The binder covered a largely helical face of a carrier domain-containing protein from a Flavobacteriales bacterium, where exposed phenylalanine, methionine and proline side chains lay among acidic residues.

Target sequence: MSLNEVTLRERVRAALAPRLAEMGLTQADVGDGMSLTQSGVLDSFALMELIGGLEQALGVELDFEAIEPERITTVKGLASAFAQALAA

The starting design was a 72-residue minibinder that met this surface with two helices.

Starting sequence: SPELRRLKRELREALKRLQELYRQLKEVKREIAEGGGPPSPEDQAKLEELRVQFRETFKRVMELDAQIKANQ

Predicted starting complex, target first:
Amino acid sequence: MSLNEVTLRERVRAALAPRLAEMGLTQADVGDGMSLTQSGVLDSFALMELIGGLEQALGVELDFEAIEPERITTVKGLASAFAQALAA
Amino acid sequence: SPELRRLKRELREALKRLQELYRQLKEVKREIAEGGGPPSPEDQAKLEELRVQFRETFKRVMELDAQIKANQ
């Protein structure tokens, strides 16, 4: 795995930390493949805000038309999507 | 199958709308930030309208994706 993907999973998890704290959850409660929206950790607007913050910090934009929808709902899927966007 | 083709067409259209709503939300937020003060009543109404539409469209995208996977 490239350095970018390992770092990107850590970035996504750091962005989740305030929400997890609000819910009384820890990082261990969130698997890399767990749906953040189906689990109730994020609603879709909160997911959009998380993606927007990552886009700004990383200097890239995701193309939702080009990404399988389920992919943007998980820690590993987001990290993979951003890694792919950074490599372009 | 005709049903699968219809679902895939609808998913493409929903994804286009989701992308456009996302772009509009970012634009409204940028305009509010550049204004420096609290959002105007017009900006607040626009933001709330877009948030509702985004949530509805996101739900539809995920429902269509699940239906397509169930048909494959």
């Amino acid at each position: 795995m490239s350095l970018n993907e390992v770092t990107l999973r850590e970035r996504v998890r750091a962005a989740l930390a305030p929400r997890l704290a609000e819910m009384g959850l820890t990082q261990a409660d969130v698997g890399d493949g767990m749906s953040l929206t189906q689990s109730g950790v994020l609603d879709s607007f909160a997911l959009m805000e998380l993606i927007g913050g990552l886009e700004q910090a990383l200097g890239v934009e995701l193309d939702f038309e080009a990404i399988e929808p389920e992919r943007i709902t998980t820690v590993k899927g987001l990290a993979s999507a951003f890694a792919q966007a950074l490599a372009a | 199958s005709p049903e699968l083709r219809r679902l895939k067409r609808e998913l493409r259209e929903a994804l286009k709308r989701l992308q456009e709503l996302y772009r509009q939300l970012k634009e409204v937020k940028r305009e509010i930030a550049e204004g420096g003060g609290p959002p105007s009543p017009e900006d607040q109404a626009k933001l709330e309208e877009l948030r509702v539409q985004f949530r509805e469209t996101f739900k539809r995208v995920m429902e269509l994706d699940a239906q397509i996977k169930a048909n494959q």

All structures were computed, and each mutation's effect was judged from the predicted interface, with nothing measured. Each step began from the working design, the best found up to that point. Mutations always refer to the binder.

## Step 1

Y22->V, R51->M and V61->F together ranked far lower than the start. Binder Y22 had rested against target M48, E55 and F64, hydrogen bonding to E55 and the G52 backbone, while R51 touched target F45 and V61 touched target P69. The variant could not be placed reliably, perhaps because valine was too short to replace the ring.

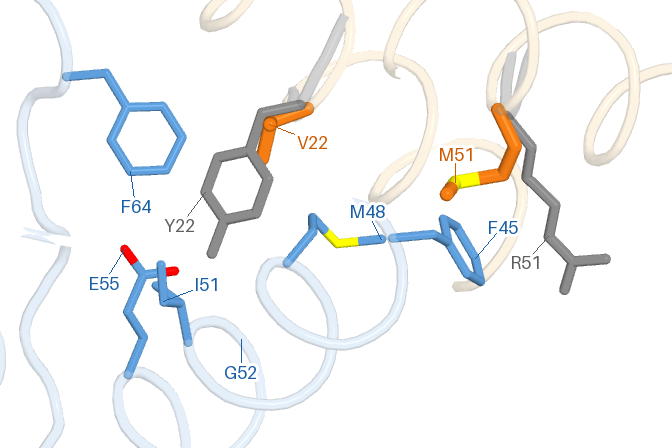
Y22->V and R51->M are laid onto the earlier pose near target F45, M48 and F64, with old side chains gray, new ones orange and target residues blue. The close-ups each come from a single predicted structure, whose polar contacts are dashed; only those that persist from model to model count as bonds in the text.

## Step 2

With L18->W, Y22->E and F54->H, the modelled interaction became much weaker. Binder L18 had contacted target F64, F54 had covered target S44 and M48, and Y22 had spanned target M48 and F64. No dependable complex emerged. A glutamate facing target E55 may have been repelled, although the other mutations could have contributed.

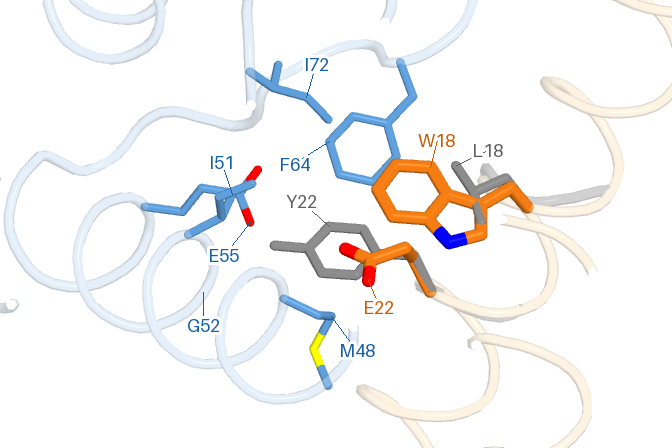
Y22->E and L18->W are overlaid on the earlier pose beside target M48, E55 and F64.

## Step 3

K29->M and D65->S were predicted to improve binding and entered the working design. Position 29 traded a salt bridge with target E49 for packing against target M48. Binder D65 had sat near the like charges of target E68 and E70, whereas serine hydrogen bonded to E70 and still touched P69. Relief of repulsion plausibly helped, though neither mutation was tested alone.

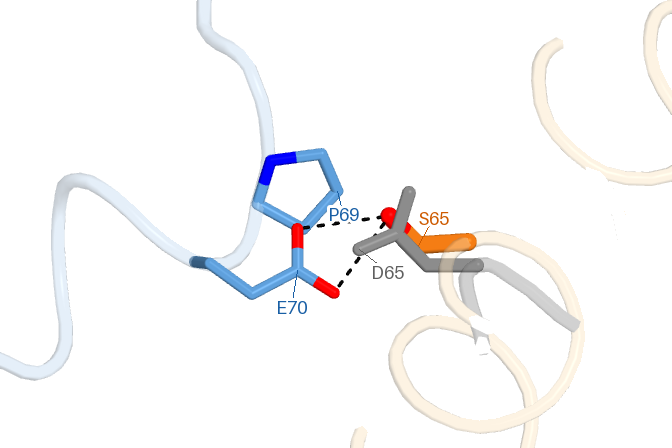
D65->S is shown beside target P69 and E70.

## Step 4

The combination of Y22->F, F54->L and V61->E was far inferior by the score. Binder F22 lost the tyrosine's hydrogen bonds but added contact with target I51, and L54 touched target F45 instead of S44. The new glutamate lay on target P69, while binder K69 lost its salt bridge to target E68. Added negative charge probably suited this acidic neighbourhood poorly.

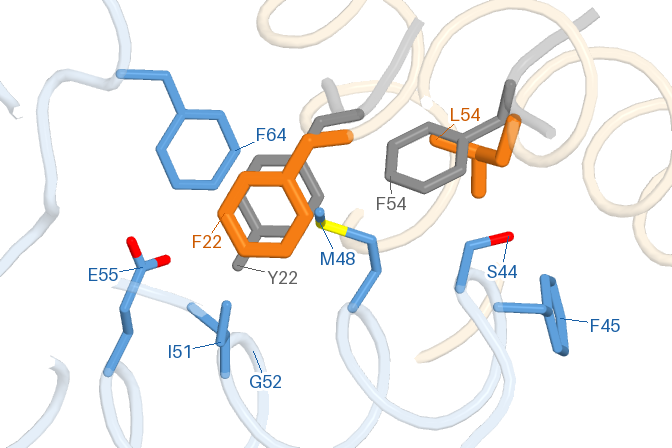
Y22->F and F54->L appear with target S44, F45, M48 and I51.

## Step 5

Y22->F, L25->I and F54->W strengthened the modelled interaction and were carried forward. Binder W54 spread across target S44, F45, M48 and F64 and hydrogen bonded to the S44 backbone, which phenylalanine's ring could not do. F22 again reached target I51, I25 kept leucine's partners, and M29 gained target F45. The larger indole was a likely contributor, and F22 alone evidently did not explain the previous loss.

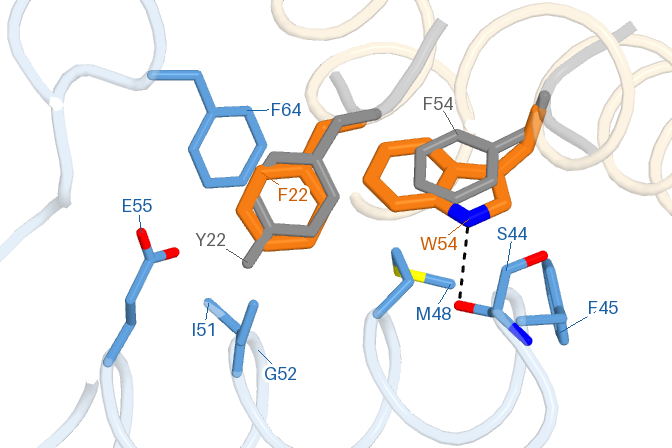
Y22->F and F54->W face target S44, F45, M48 and F64.

## Step 6

F22->A, K26->I and R51->M were predicted to impair binding severely. They removed the ring lying on target M48, I51 and F64, the lysine paired with target E55 and E61, and the arginine against target F45. The resulting pose was uncertain, but alanine offers little packing surface and isoleucine cannot form salt bridges.

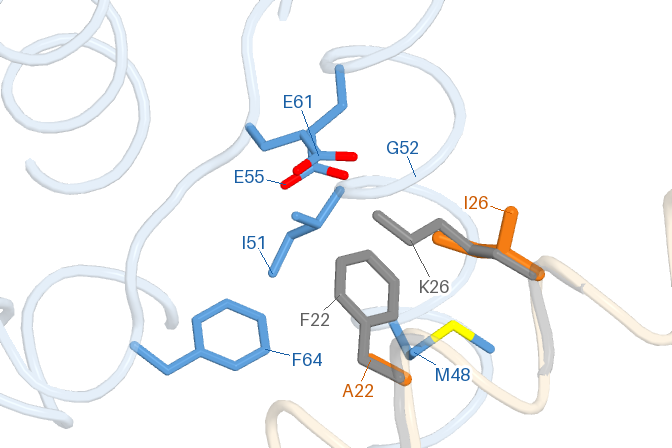
F22->A and K26->I are superimposed on the earlier pose near target M48, E55 and E61.

## Step 7

A variant carrying L18->F, F22->L and K69->A ranked far below the working design. Binder L18 and F22 had both leaned on target F64, and K69 had paired with target E68 and E70. Without a trustworthy new pose, disturbed packing could not be distinguished from lost charge pairing.

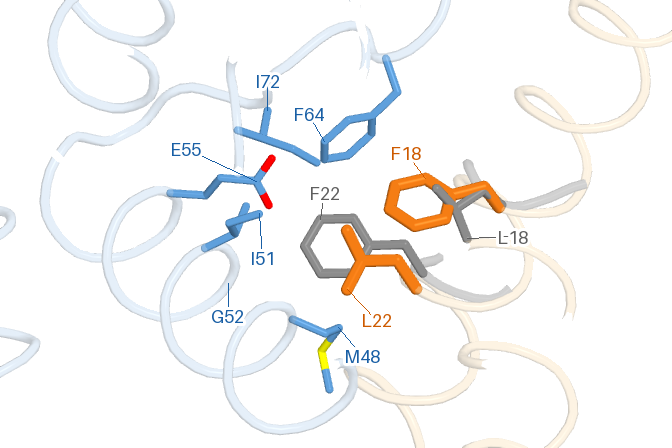
F22->L and L18->F are drawn with target M48, F64 and I72.

## Step 8

After W54->A, R55->Y and V61->L, the modelled interaction was far weaker. Of the tryptophan's partners, alanine kept only target M48. Position 55 exchanged a salt bridge with target D43 for a backbone hydrogen bond to target S44, and L61 lost hold of target P69. New contacts from binder L18 and F58 apparently could not compensate.

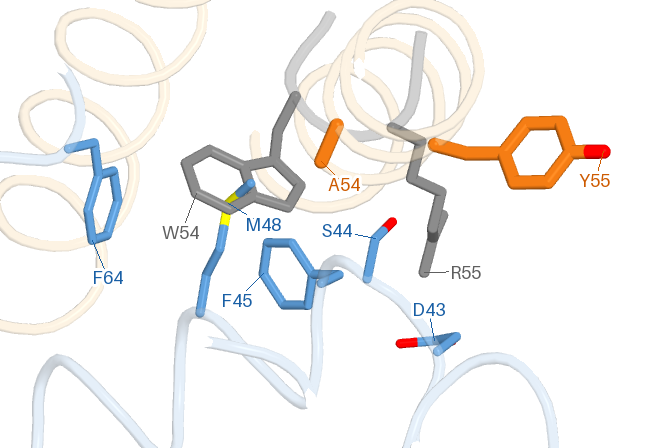
W54->A and R55->Y appear beside target D43, S44, F45 and M48.

## Step 9

D43->N, R55->M and E63->D ranked higher and gave the next working design. Binder M55 replaced the salt bridge to target D43 with packing against target D43 and F45, and M29 gained contact with target E49. Binder positions 43 and 63 had no persistent target contact before or after. Methionine's flexible nonpolar chain was therefore the likeliest cause, although indirect effects remained possible.

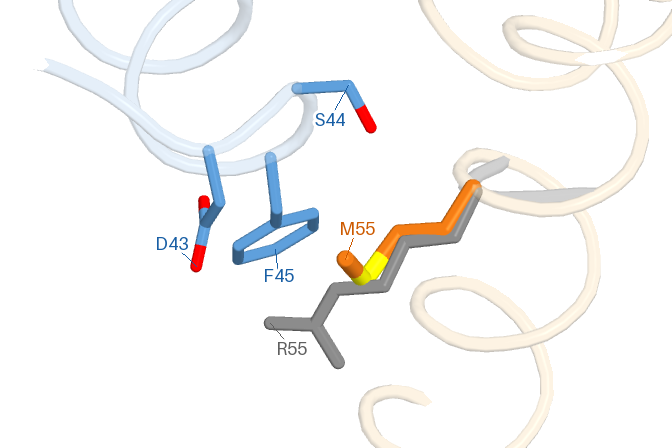
R55->M is shown with target D43, S44 and F45.

## Step 10

F58->I, M62->N and S65->Y proved greatly inferior by the score. Binder F58 had settled against target T37, S44 and L47, whereas isoleucine only grazed S44 and P69. N62 lost contact with target P69, and Y65 lay against target E68 and P69 without serine's hydrogen bond. The second helix seemed to have lost much of its support.

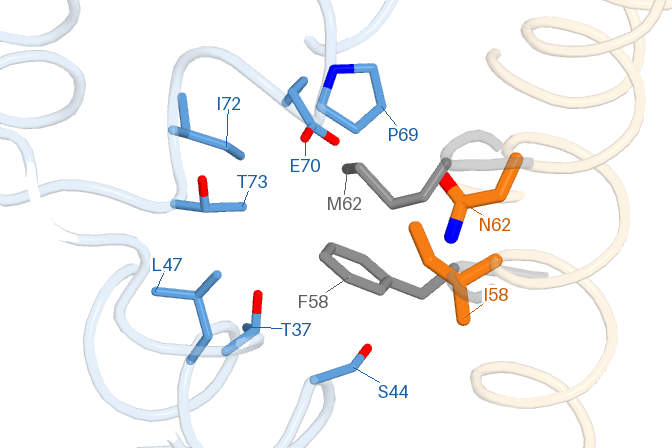
F58->I and M62->N are seen near target T37, S44, L47 and P69.

## Step 11

I25->L, K26->R and M29->Y weakened the modelled interaction. Locally, little explained this: L25 kept the same partners, R26 retained the salt bridges and added a hydrogen bond to the target L62 backbone, and Y29 exchanged packing for a hydrogen bond to target E49. The cost may have arisen elsewhere, since binder L15 and L18 left target F64 and Q19 lost its own bond to target L62.

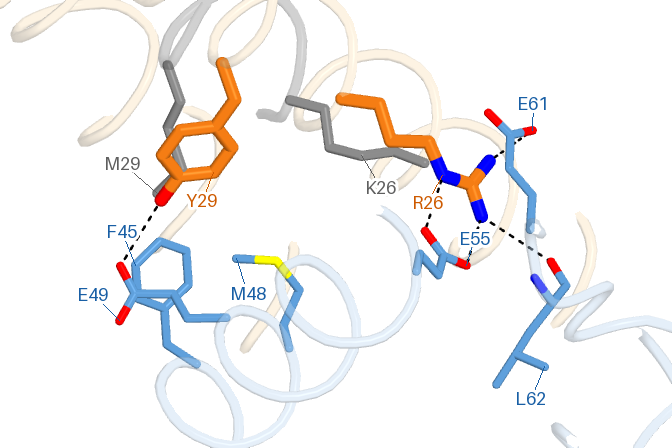
K26->R and M29->Y appear with target E49, E55, E61 and L62.

## Step 12

Introducing K26->R, F58->M and M62->Y lowered the ranking sharply. Arginine again reached the target L62 backbone, but M58 kept only target S44, and Y62 found no stable partner. The binder shifted, gaining contacts around target D43, S44 and G52 while its L15 and K16 left target E65. Losing the ring at position 58 may have allowed this movement.

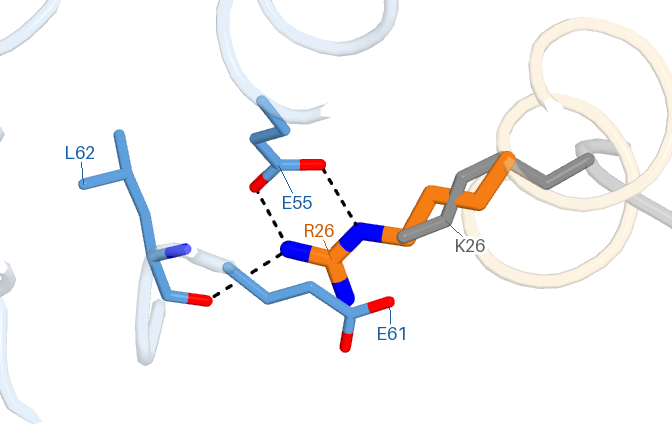
K26->R is drawn beside target E55, E61 and L62.

## Step 13

For L15->E, Q19->N and A66->M, the prediction was greatly impaired binding. Binder E15 still touched target F64 and E65, placing a charge beside a ring and another acid, probably at a cost. The shorter N19 hydrogen bonded to target D63 instead of the L62 backbone, and position 66 remained marginal. Binder I25, M29 and M55 also lost some packing.

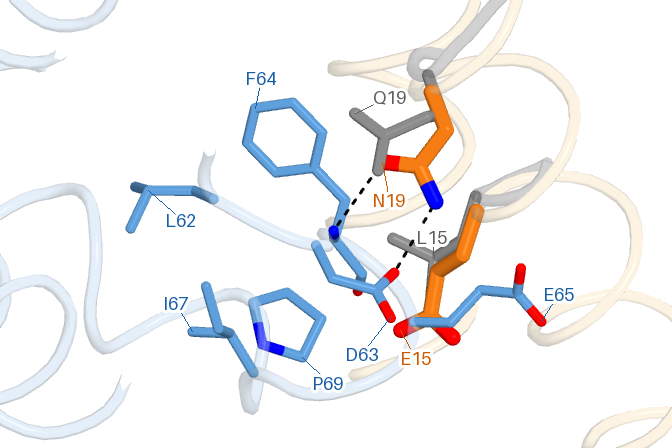
Q19->N and L15->E face target L62, D63, F64 and E65.

## Step 14

L11->Y with K69->E ranked lower. Tyrosine gained a hydrogen bond to target E70, but the charge reversal removed the salt bridges to target E68 and E70. Binder L15 and L18 gained target P69, while L15 and Q19 lost packing on target F64. These losses apparently outweighed the gains.

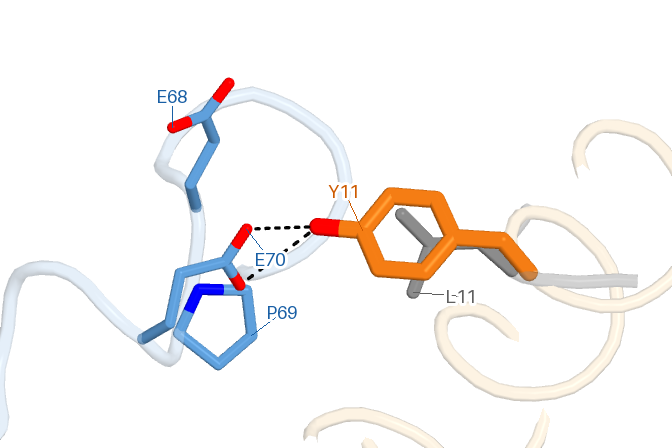
L11->Y is shown near target E68, P69 and E70.

## Step 15

The modelled interaction grew much weaker with F22->L, F58->L and V61->L. Binder F22 had covered the patch around target M48, F58 the one around target L47, and V61 had met target P69. No reliable arrangement was found, suggesting that hydrophobicity alone could not replace the original shapes.

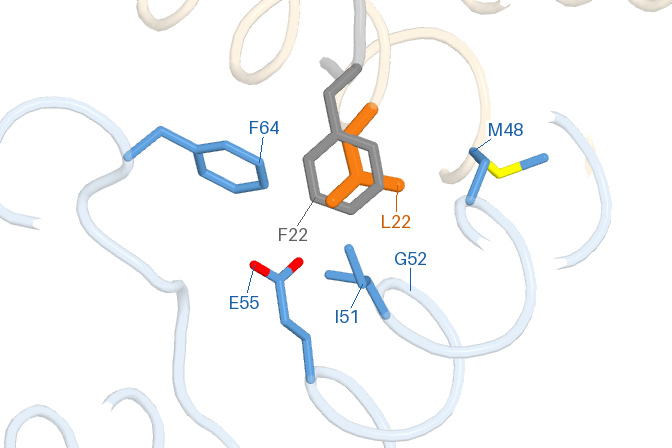
F22->L appears among target M48, I51, G52, E55 and F64.

## Step 16

I25->K, M62->Y and K69->Y scored far below the working design. Binder I25 had covered target F45 and M48, M62 had touched target P69, and K69 had balanced target E68 and E70. The new contacts were uncertain, but burying a lysine against nonpolar side chains and giving up salt bridges were both plausible penalties.

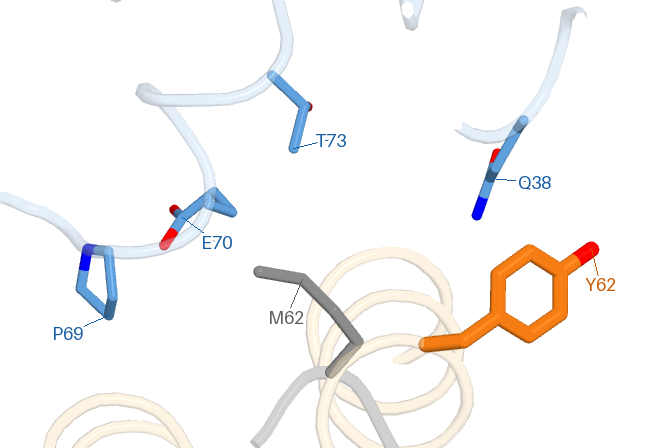
M62->Y is drawn with target Q38, P69, E70 and T73.

## Step 17

K26->S, W54->N and F58->Q were predicted to weaken binding greatly. Smaller polar groups replaced the lysine paired with target E55 and E61 and the rings flanking target S44. The binder could no longer be positioned with confidence, consistent with a loss of both packing and charge attraction.

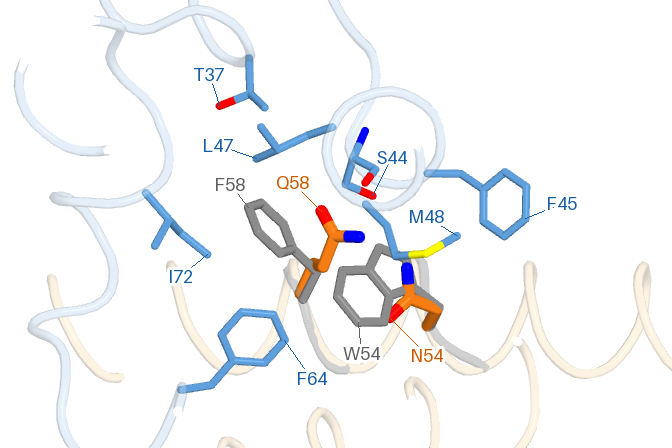
F58->Q and W54->N are laid onto the earlier pose near target T37, S44, L47 and M48.

## What the target favored

The best design came from step 9 and carried Y22->F, L25->I, K29->M, D43->N, F54->W, R55->M, E63->D and D65->S. It ranked far above the start, with a confidently predicted interface.

Final sequence: SPELRRLKRELREALKRLQELFRQIKEVMREIAEGGGPPSPENQAKLEELRVQWMETFKRVMDLSAQIKANQ

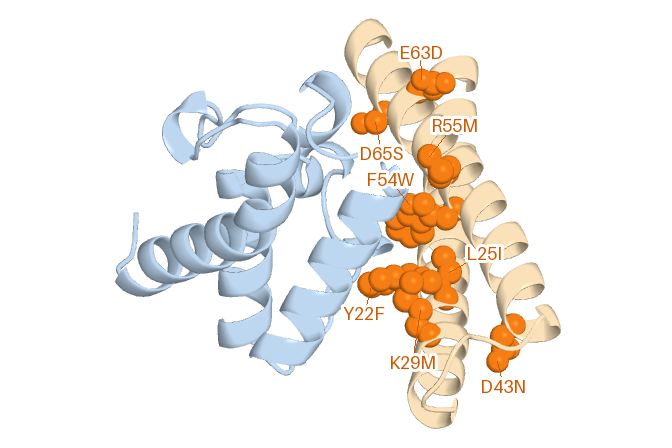
The final complex shows the target in pale blue and the binder in pale orange, with side chains that differ from the start as orange spheres.

The predictions favored an aromatic core on the binder: phenylalanine at 22 over target M48, I51 and F64, tryptophan at 54 reaching the target S44 backbone, and phenylalanine at 58 against target T37 and L47. Around it, nonpolar I25, M29 and M55 covered target F45, L15 and L18 met target F64, and V61 and M62 met target P69.

At the rim, the favored binder offered K26 to target E55 and E61, K69 to target E68 and E70, a small neutral S65 to target E70, and Q19 to the backbone of target L62 and F64.

The predictions disfavored variants that replaced core rings with smaller side chains, put charge on the nonpolar patch, or added acids near target glutamates, and extra hydrogen bonds did not rescue those that lost packing. Because mutations always came in groups, each position's preference remained an inference.